# A Minibinder Interface with a Tat Signal Sequence Protein

The starting design was a 66-residue, three-helix minibinder that sat against a Verrucomicrobiota protein annotated as a Tat (twin-arginine translocation) pathway signal sequence. All structures and outcomes here were computed, and experiments might show something different.

Target sequence: MHDPDDFIPDALEETPEASTVKNLNRRDWLKMSSLGALAAAGGGAGMYYYSQMPLLNFDGRYARATNYHPPVIHSLVMIANQIVDKPYKWGGGHQQLFDNGFDCSGSISHILYRTGLLTRPLNSKGFATYGMPGAGRYVSIFVKPGSHVFMSVCGLRFDTSGTQTGEGPRWRSTARSSAGFTNRHPNGL

Starting binder: MSEKMKTFLDRTYIMVQVLLTSDNEDDKADLKEIEKAYEKAAKSGSSKDFLAFLAAVYKAGDRPEQ

Structure prediction before any mutation:
Amino acid sequence: MHDPDDFIPDALEETPEASTVKNLNRRDWLKMSSLGALAAAGGGAGMYYYSQMPLLNFDGRYARATNYHPPVIHSLVMIANQIVDKPYKWGGGHQQLFDNGFDCSGSISHILYRTGLLTRPLNSKGFATYGMPGAGRYVSIFVKPGSHVFMSVCGLRFDTSGTQTGEGPRWRSTARSSAGFTNRHPNGL
Amino acid sequence: MSEKMKTFLDRTYIMVQVLLTSDNEDDKADLKEIEKAYEKAAKSGSSKDFLAFLAAVYKAGDRPEQ
Repeated sequence: MHDPDDFIPDALEETPEASTVKNLNRRDWLKMSSLGALAAAGGGAGMYYYSQMPLLNFDGRYARATNYHPPVIHSLVMIANQIVDKPYKWGGGHQQLFDNGFDCSGSISHILYRTGLLTRPLNSKGFATYGMPGAGRYVSIFVKPGSHVFMSVCGLRFDTSGTQTGEGPRWRSTARSSAGFTNRHPNGL
Repeated sequence: MSEKMKTFLDRTYIMVQVLLTSDNEDDKADLKEIEKAYEKAAKSGSSKDFLAFLAAVYKAGDRPEQ
């Protein structure tokens, strides 16, 4: 693709949908997600609105970011995809960031480090003060210090726990209880 | 409920858990009501319960920020 220095026609600019999306608050997003899901289930115009949501595509194993996601999310997802088949390993990802297996905090540390959002591995207690408090627009880290940590990335859960404890790091389209977790997020995400 | 609806049920609920995970008491109350509707829809698999779940999510989104 050529990217000339001068004027670019409107057809080559970023879509207006990205600009519109950035102005919604979290309550607006609840309404958008419910209306989008309802309309998408009915087909037609609802598929347009549902596609405006910053959800990752998911094939059951791997996730993929879309044109509605910033480059840092594309990097994060690509890196996470590289470890979705690794086993759970107690202490994995802490002494060796590139490890053959990961525990809950080690898997998230690996992804955030390689994405440029973390400078050293953290355990679950360390994540309790990571970044900014509360949920992020794209990435939310759910922390139960001394117990467990997982993250939500654009509507998918990344978690070493699934149907069985200790399955290893994977994308999961199912939810889990968030009781007892607090949220942190990388600055700006 | 169709496989498509099951997908929307789960993906929407994950988003809800992100958007309503603050220490705010309104968020906790709203999440609790939505969780109840989610669990009912997941258990029954009915389109009626799916629509009730979406209504609960919309109602929470209609709450003014305080």

Binder helix 1 lay between the target's helical stretch from R26 to A41 and a surface of strands and loops that included F142, G155 and A175. Helix 3 also rested on the helical stretch, while acidic binder residues formed salt bridges with target R26, R27 and K31. Each trial edited the running best, initially this design.

## Helix 1 and the loop beyond it

Trial 1 combined Y to F at position 13 with S to T at position 22, and the pair ranked higher. Binder residue 13 lost its hydroxyl but still lay against target A175, while residue 22 made no lasting contact in either form. Nearby, binder T21 gained a hydrogen bond to target S178, and the backbone of binder V18 gained one to target N183. The end of the helix may have settled more favorably, although neither edit could be credited alone. Both were carried forward.

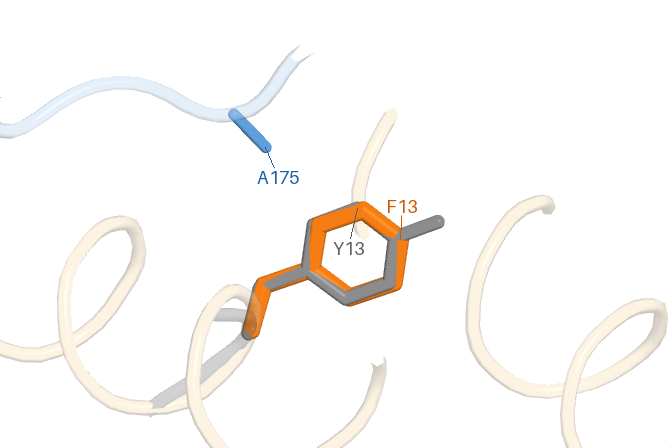
Y to F at position 13 beside target A175, with the old side chain gray, the new one orange and the target blue. These views use one predicted model apiece and draw its polar contacts as dashes; the discussion ignores those that don't recur across predictions.

Trial 2, T to I at position 21, was predicted to bind far worse. Isoleucine still touched target F142 and S178, but the hydrogen bond to S178 and a backbone hydrogen bond to target N183 disappeared. Both side chains branch close to the backbone, so threonine's hydroxyl was probably the important difference.

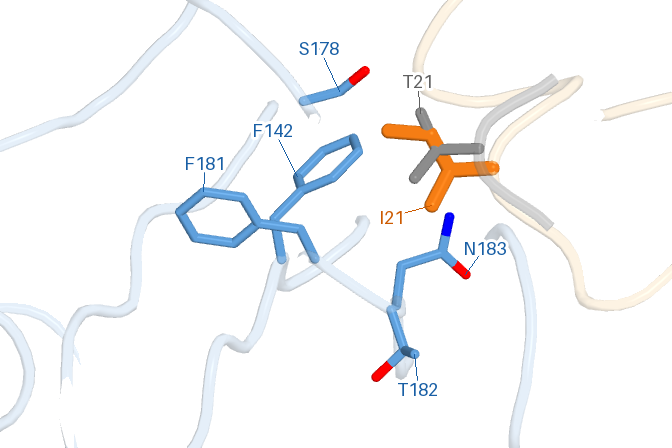
T to I at position 21, with target F142, S178 and N183.

In trial 3, I to N at position 14 underperformed severely in silico. Isoleucine had fitted against target G155, S173, T174 and A175. Asparagine hydrogen-bonded to the backbones of G155 and S173 but retained packing only with G155. The new bonds apparently could not repay the lost nonpolar contact and the cost of stripping water from an amide.

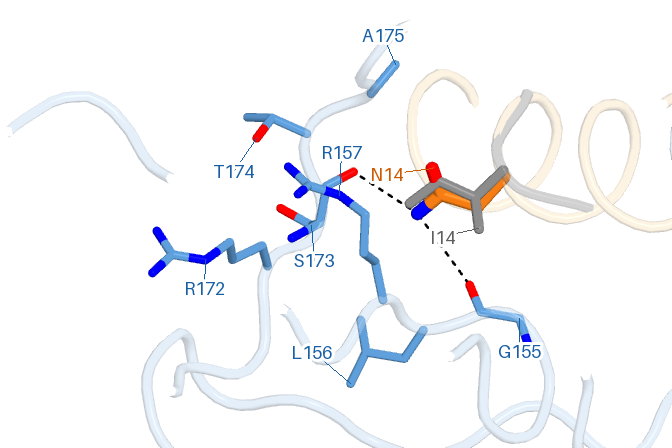
I to N at position 14, with target G155, S173, T174 and A175.

## Contacts along the target's helical stretch

Trial 4 changed F to A at position 8 and was superior by the score. The ring had touched target A40, A41 and Y50, whereas alanine met target A37. Binder K4 and M5 now reached target A40, and M5 also reached A41, suggesting that less bulk let the helices sit together more comfortably. The edit was kept.

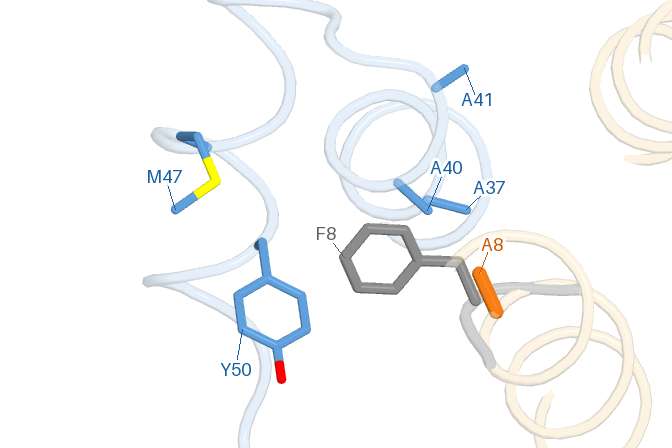
F to A at position 8, with target A37, A40, A41 and Y50.

With L to P at position 54, trial 5 was predicted to bind better. Proline gave up leucine's contact with target A37, stayed against S34 and L38, and added a backbone hydrogen bond to S34. Binder T21 also recovered its bond to target S178, lost in trial 4. Proline usually strains a helix, but here a local adjustment may have improved the fit. This variant became the running best.

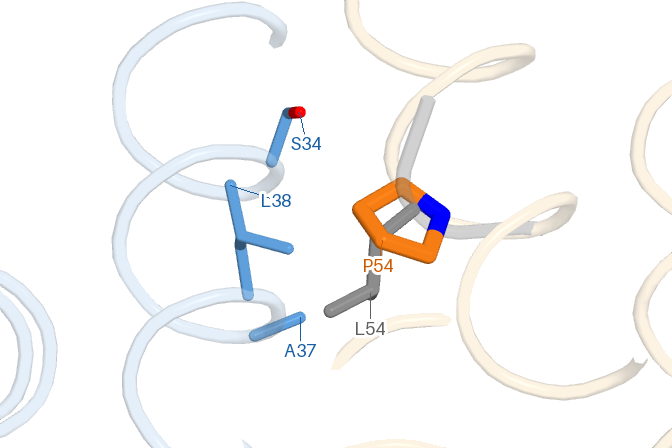
L to P at position 54, with target S34, A37 and L38.

Trial 6, T to L at position 7, ranked lower. Threonine had only grazed target Y50, and leucine merely brushed target S173, while binder F50 lost contact with target A37. The larger nonpolar side chain seemingly found little surface to bury itself against.

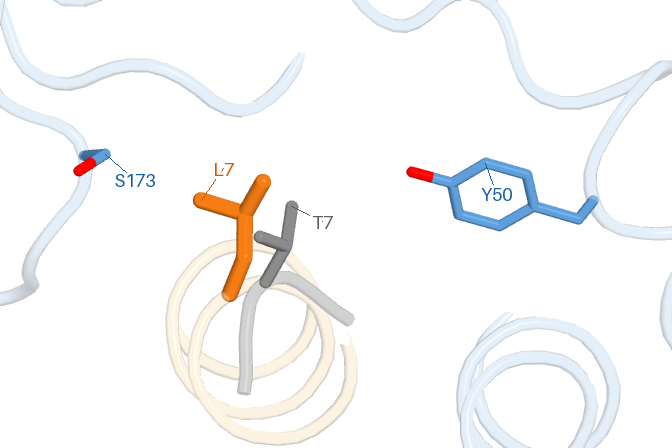
T to L at position 7, with target Y50 and S173.

Trial 7 paired T to L at position 7 with A to Y at position 60 and ranked far lower. The backbone of binder A60 had hydrogen-bonded to target R27; tyrosine lost that bond and scarcely reached target L30. Binder backbone bonds to target R26 and S34 also vanished. Since the position 7 edit alone had cost less, the bulky tyrosine probably added to the damage.

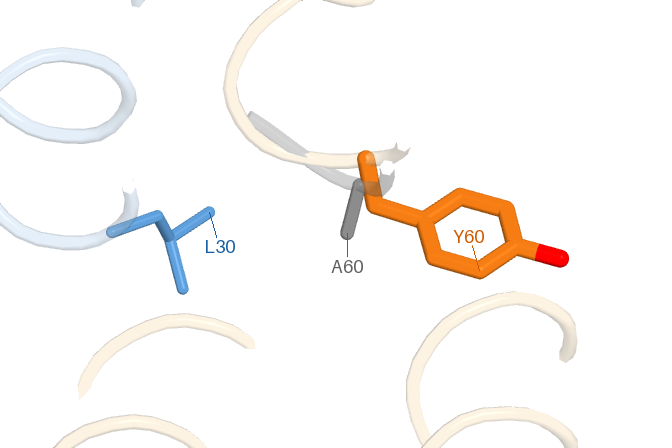
A to Y at position 60, with target L30.

## The middle of helix 1 and the target's loops

Trial 8, I to F at position 14, was greatly inferior by the score. In the running best, isoleucine nestled among target G155, L156, S173, T174 and A175. The ring left the latter three and reached toward target F142, F150, S152 and R157, while binder R11 and M15 lost some of their contacts. It may have been too large to fit without displacing its neighbors.

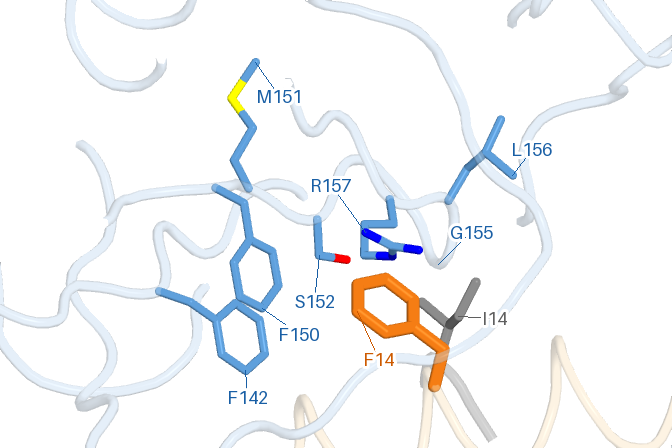
I to F at position 14, with target F142, F150, G155 and L156.

Predicted binding worsened in trial 9, with Q to N at position 17. The shorter amide kept the hydrogen bond to the backbone of target R176 and added contact with F142, but binder V16 parted from target L30. Holding that bond with less reach may have pulled the helix out of place.

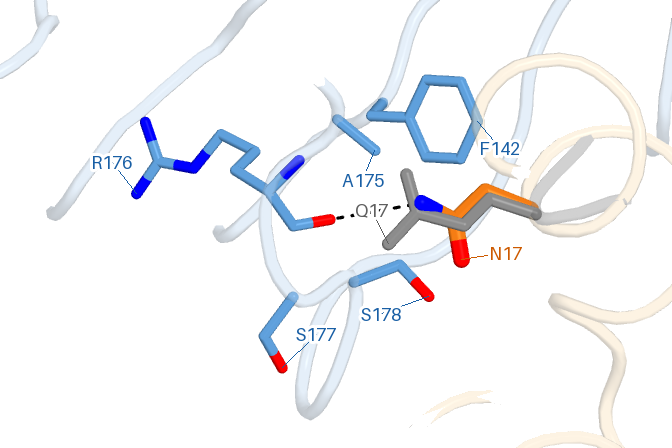
Q to N at position 17, with target F142 and R176.

Trial 10 joined R to L at position 11 with L to I at position 20 and underperformed in silico. Arginine had donated hydrogen bonds to the backbones of target L56, C154 and G155. Leucine, whose side chain has no donor, instead lay against target Y50, L55 and G155. Binder residue 20 touched target L30 in either form. The missing bonds were a plausible cause, but the edits were not tested separately.

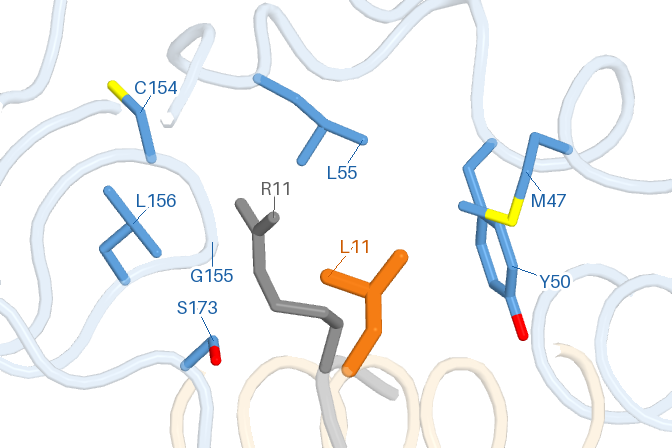
R to L at position 11, with target Y50, L55, C154 and G155.

In trial 11, R to Q at position 11 together with D to V at position 30 was predicted to bind much worse. Glutamine preserved the bonds to target L56 and G155 but not C154. Valine removed a negative charge that had lightly touched target R27, and R27 also lost its links to binder D27 and A60. Either region, or both, could have accounted for the decline.

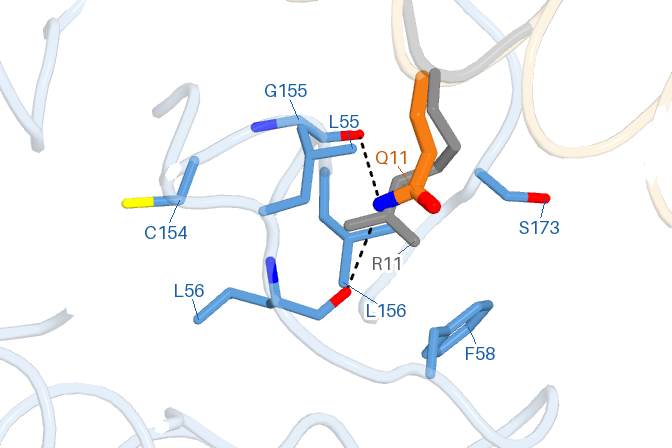
R to Q at position 11, with target L56, C154 and G155.

Trial 12, I to Y at position 14, ranked far below the running best. The variant could not be placed reliably on the target, so no new contacts could explain the result. As with phenylalanine, the ring may have exceeded the space that isoleucine filled.

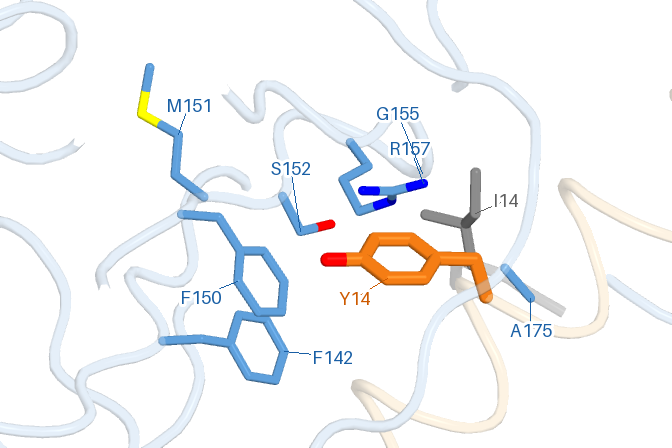
I to Y at position 14, with target F142, G155 and A175.

T to R at position 12 made trial 13 far inferior by the score. Threonine had sat against target S33 and A37, whereas arginine reached target Y50, and binder M5 lost its hold on target A40 and A41. A long, charged side chain probably suited this closely packed surface of small residues poorly.

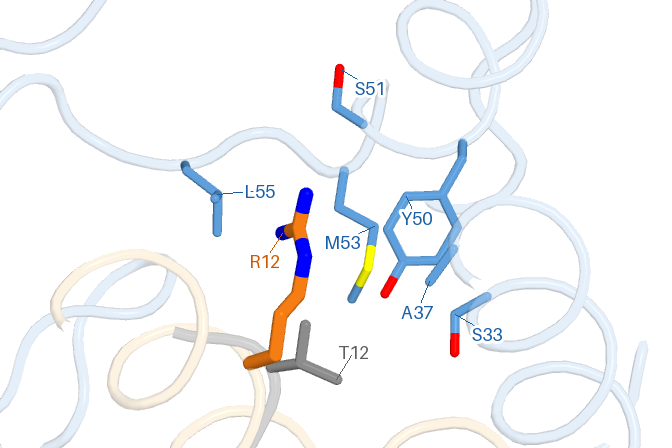
T to R at position 12, with target S33, A37 and Y50.

Trial 14 changed I to A at position 14 and underperformed heavily in silico. No trustworthy bound arrangement emerged, leaving its contacts unknown. A lone methyl group was presumably too small to fill isoleucine's place between the target loops.

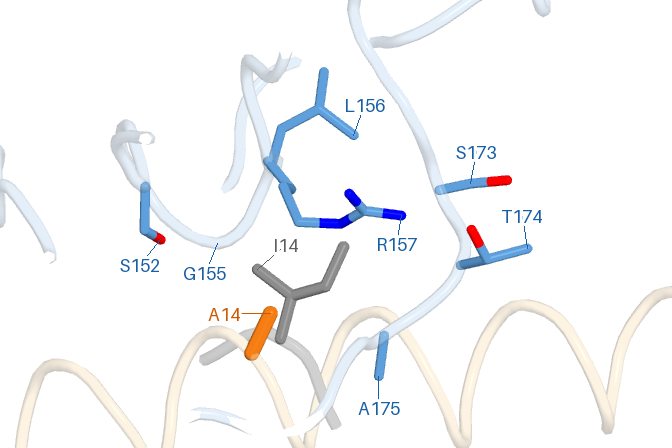
I to A at position 14, with target G155, L156, S173 and A175.

Trial 15 combined R to K at position 11 with Q to K at position 17, and predicted binding was far worse. The original side chains had both hydrogen-bonded to the target backbone, but the variant's placement was too uncertain to show what survived. Lysine keeps arginine's charge without its broad, flat array of donors, which offered one possible explanation.

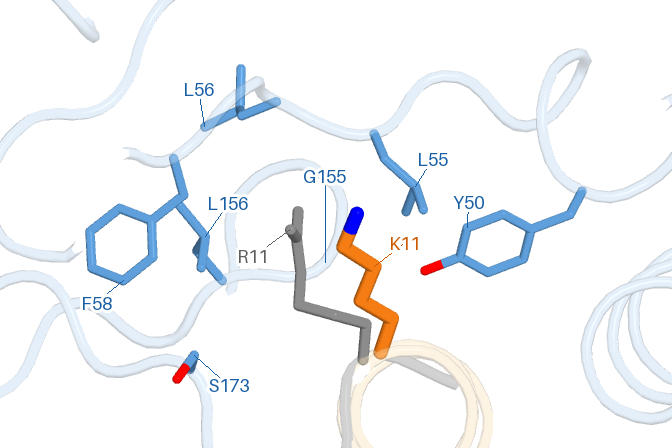
R to K at position 11, with the variant overlaid on the earlier design's pose beside target L56, G155 and L156.

## Toward the ends of helix 1

Trial 16, T to L at position 21 plus R to D at position 63, ranked much lower. Leucine added contact with target F181 and T182 and kept the backbone bond to N183, but lost the hydrogen bond to S178. Aspartate removed both a like-charge approach to target R27 and the packing against it. The lost S178 bond echoed trial 2, although the paired edits left the cause unresolved.

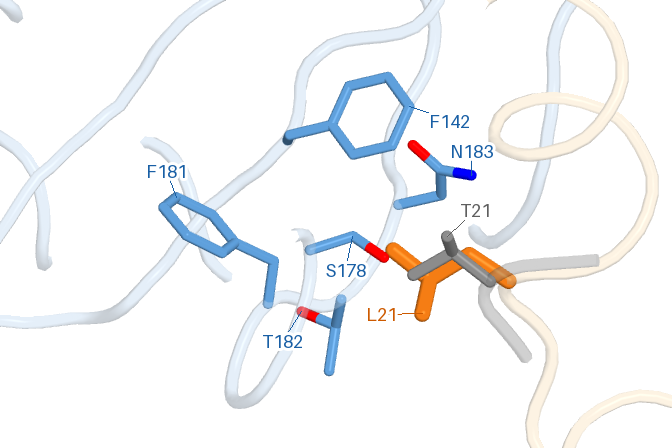
T to L at position 21, with target F142, S178, F181, T182 and N183.

In trial 17, A to I at position 8 was inferior by the score. Alanine had only skimmed target A37, A40 and Y50 in the running best. Isoleucine pressed against them, but binder M5 lost target A40 and A41. As with the original phenylalanine, bulk here seemed to come at a neighbor's expense.

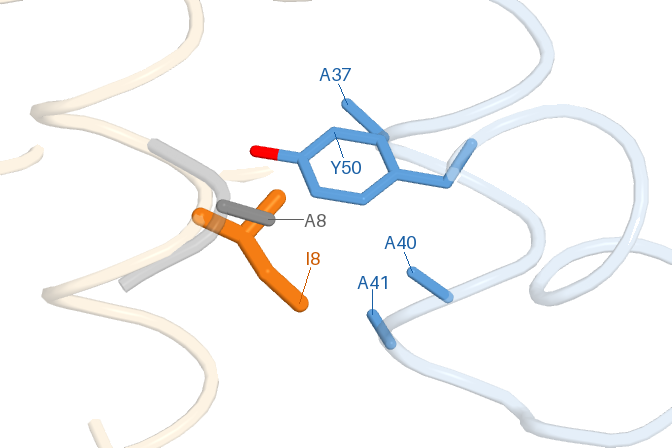
A to I at position 8, with target A37, A40, A41 and Y50.

Trial 18, Q to K at position 17, ranked about level with the running best and was not adopted. Lysine kept the bond to the backbone of target R176 and touched A175, although binder M15 and V16 lost contacts. A long donor therefore seemed acceptable where the shorter asparagine was not. This also pointed to the position 11 edit, alone or in combination, as the likely problem in trial 15.

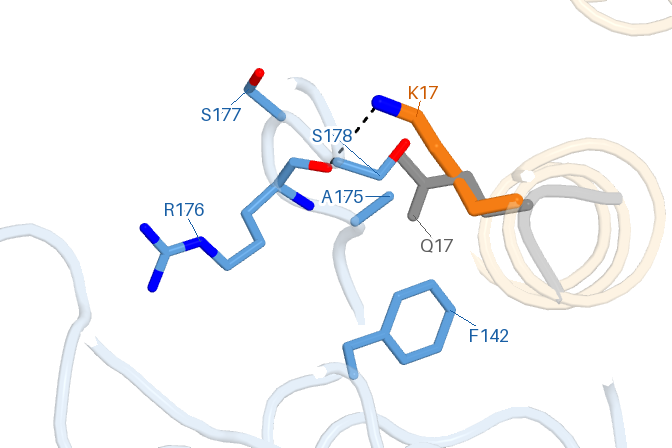
Q to K at position 17, with target A175 and R176.

## The whole interface

The best design came from trial 5 and ranked far higher than the start. It carried F to A at position 8, Y to F at position 13, S to T at position 22 and L to P at position 54.

Final binder: MSEKMKTALDRTFIMVQVLLTTDNEDDKADLKEIEKAYEKAAKSGSSKDFLAFPAAVYKAGDRPEQ

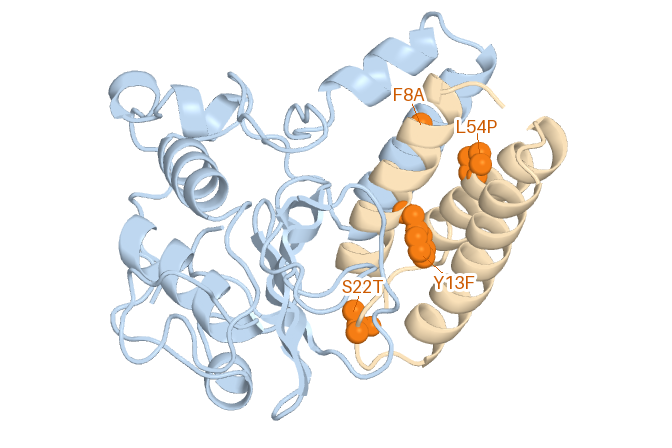
The final complex, with the target pale blue, the binder pale orange and side chains that differ from the start as orange spheres.

Against this target, the predictions favored a binder anchored by helix 1. Position 14 needed a medium-sized nonpolar side chain, with isoleucine far ahead of the small, polar and aromatic alternatives tried. Position 21 favored threonine, whose hydroxyl could bond to target S178, and position 17 favored a donor with the reach of glutamine or lysine. Arginine at position 11 appeared well suited to the target backbone around G155, although it was never edited alone.

Along the target's helical stretch, the predictions favored compact binder residues: alanine at positions 8 and 60, threonine at 12 and, in this setting, proline at 54. The best design also retained acidic partners for target R26, R27 and K31. The changes to avoid were added bulk at binder positions 7, 8, 12 and probably 60, and nonpolar replacements for side chains that hydrogen-bonded to the target's loops.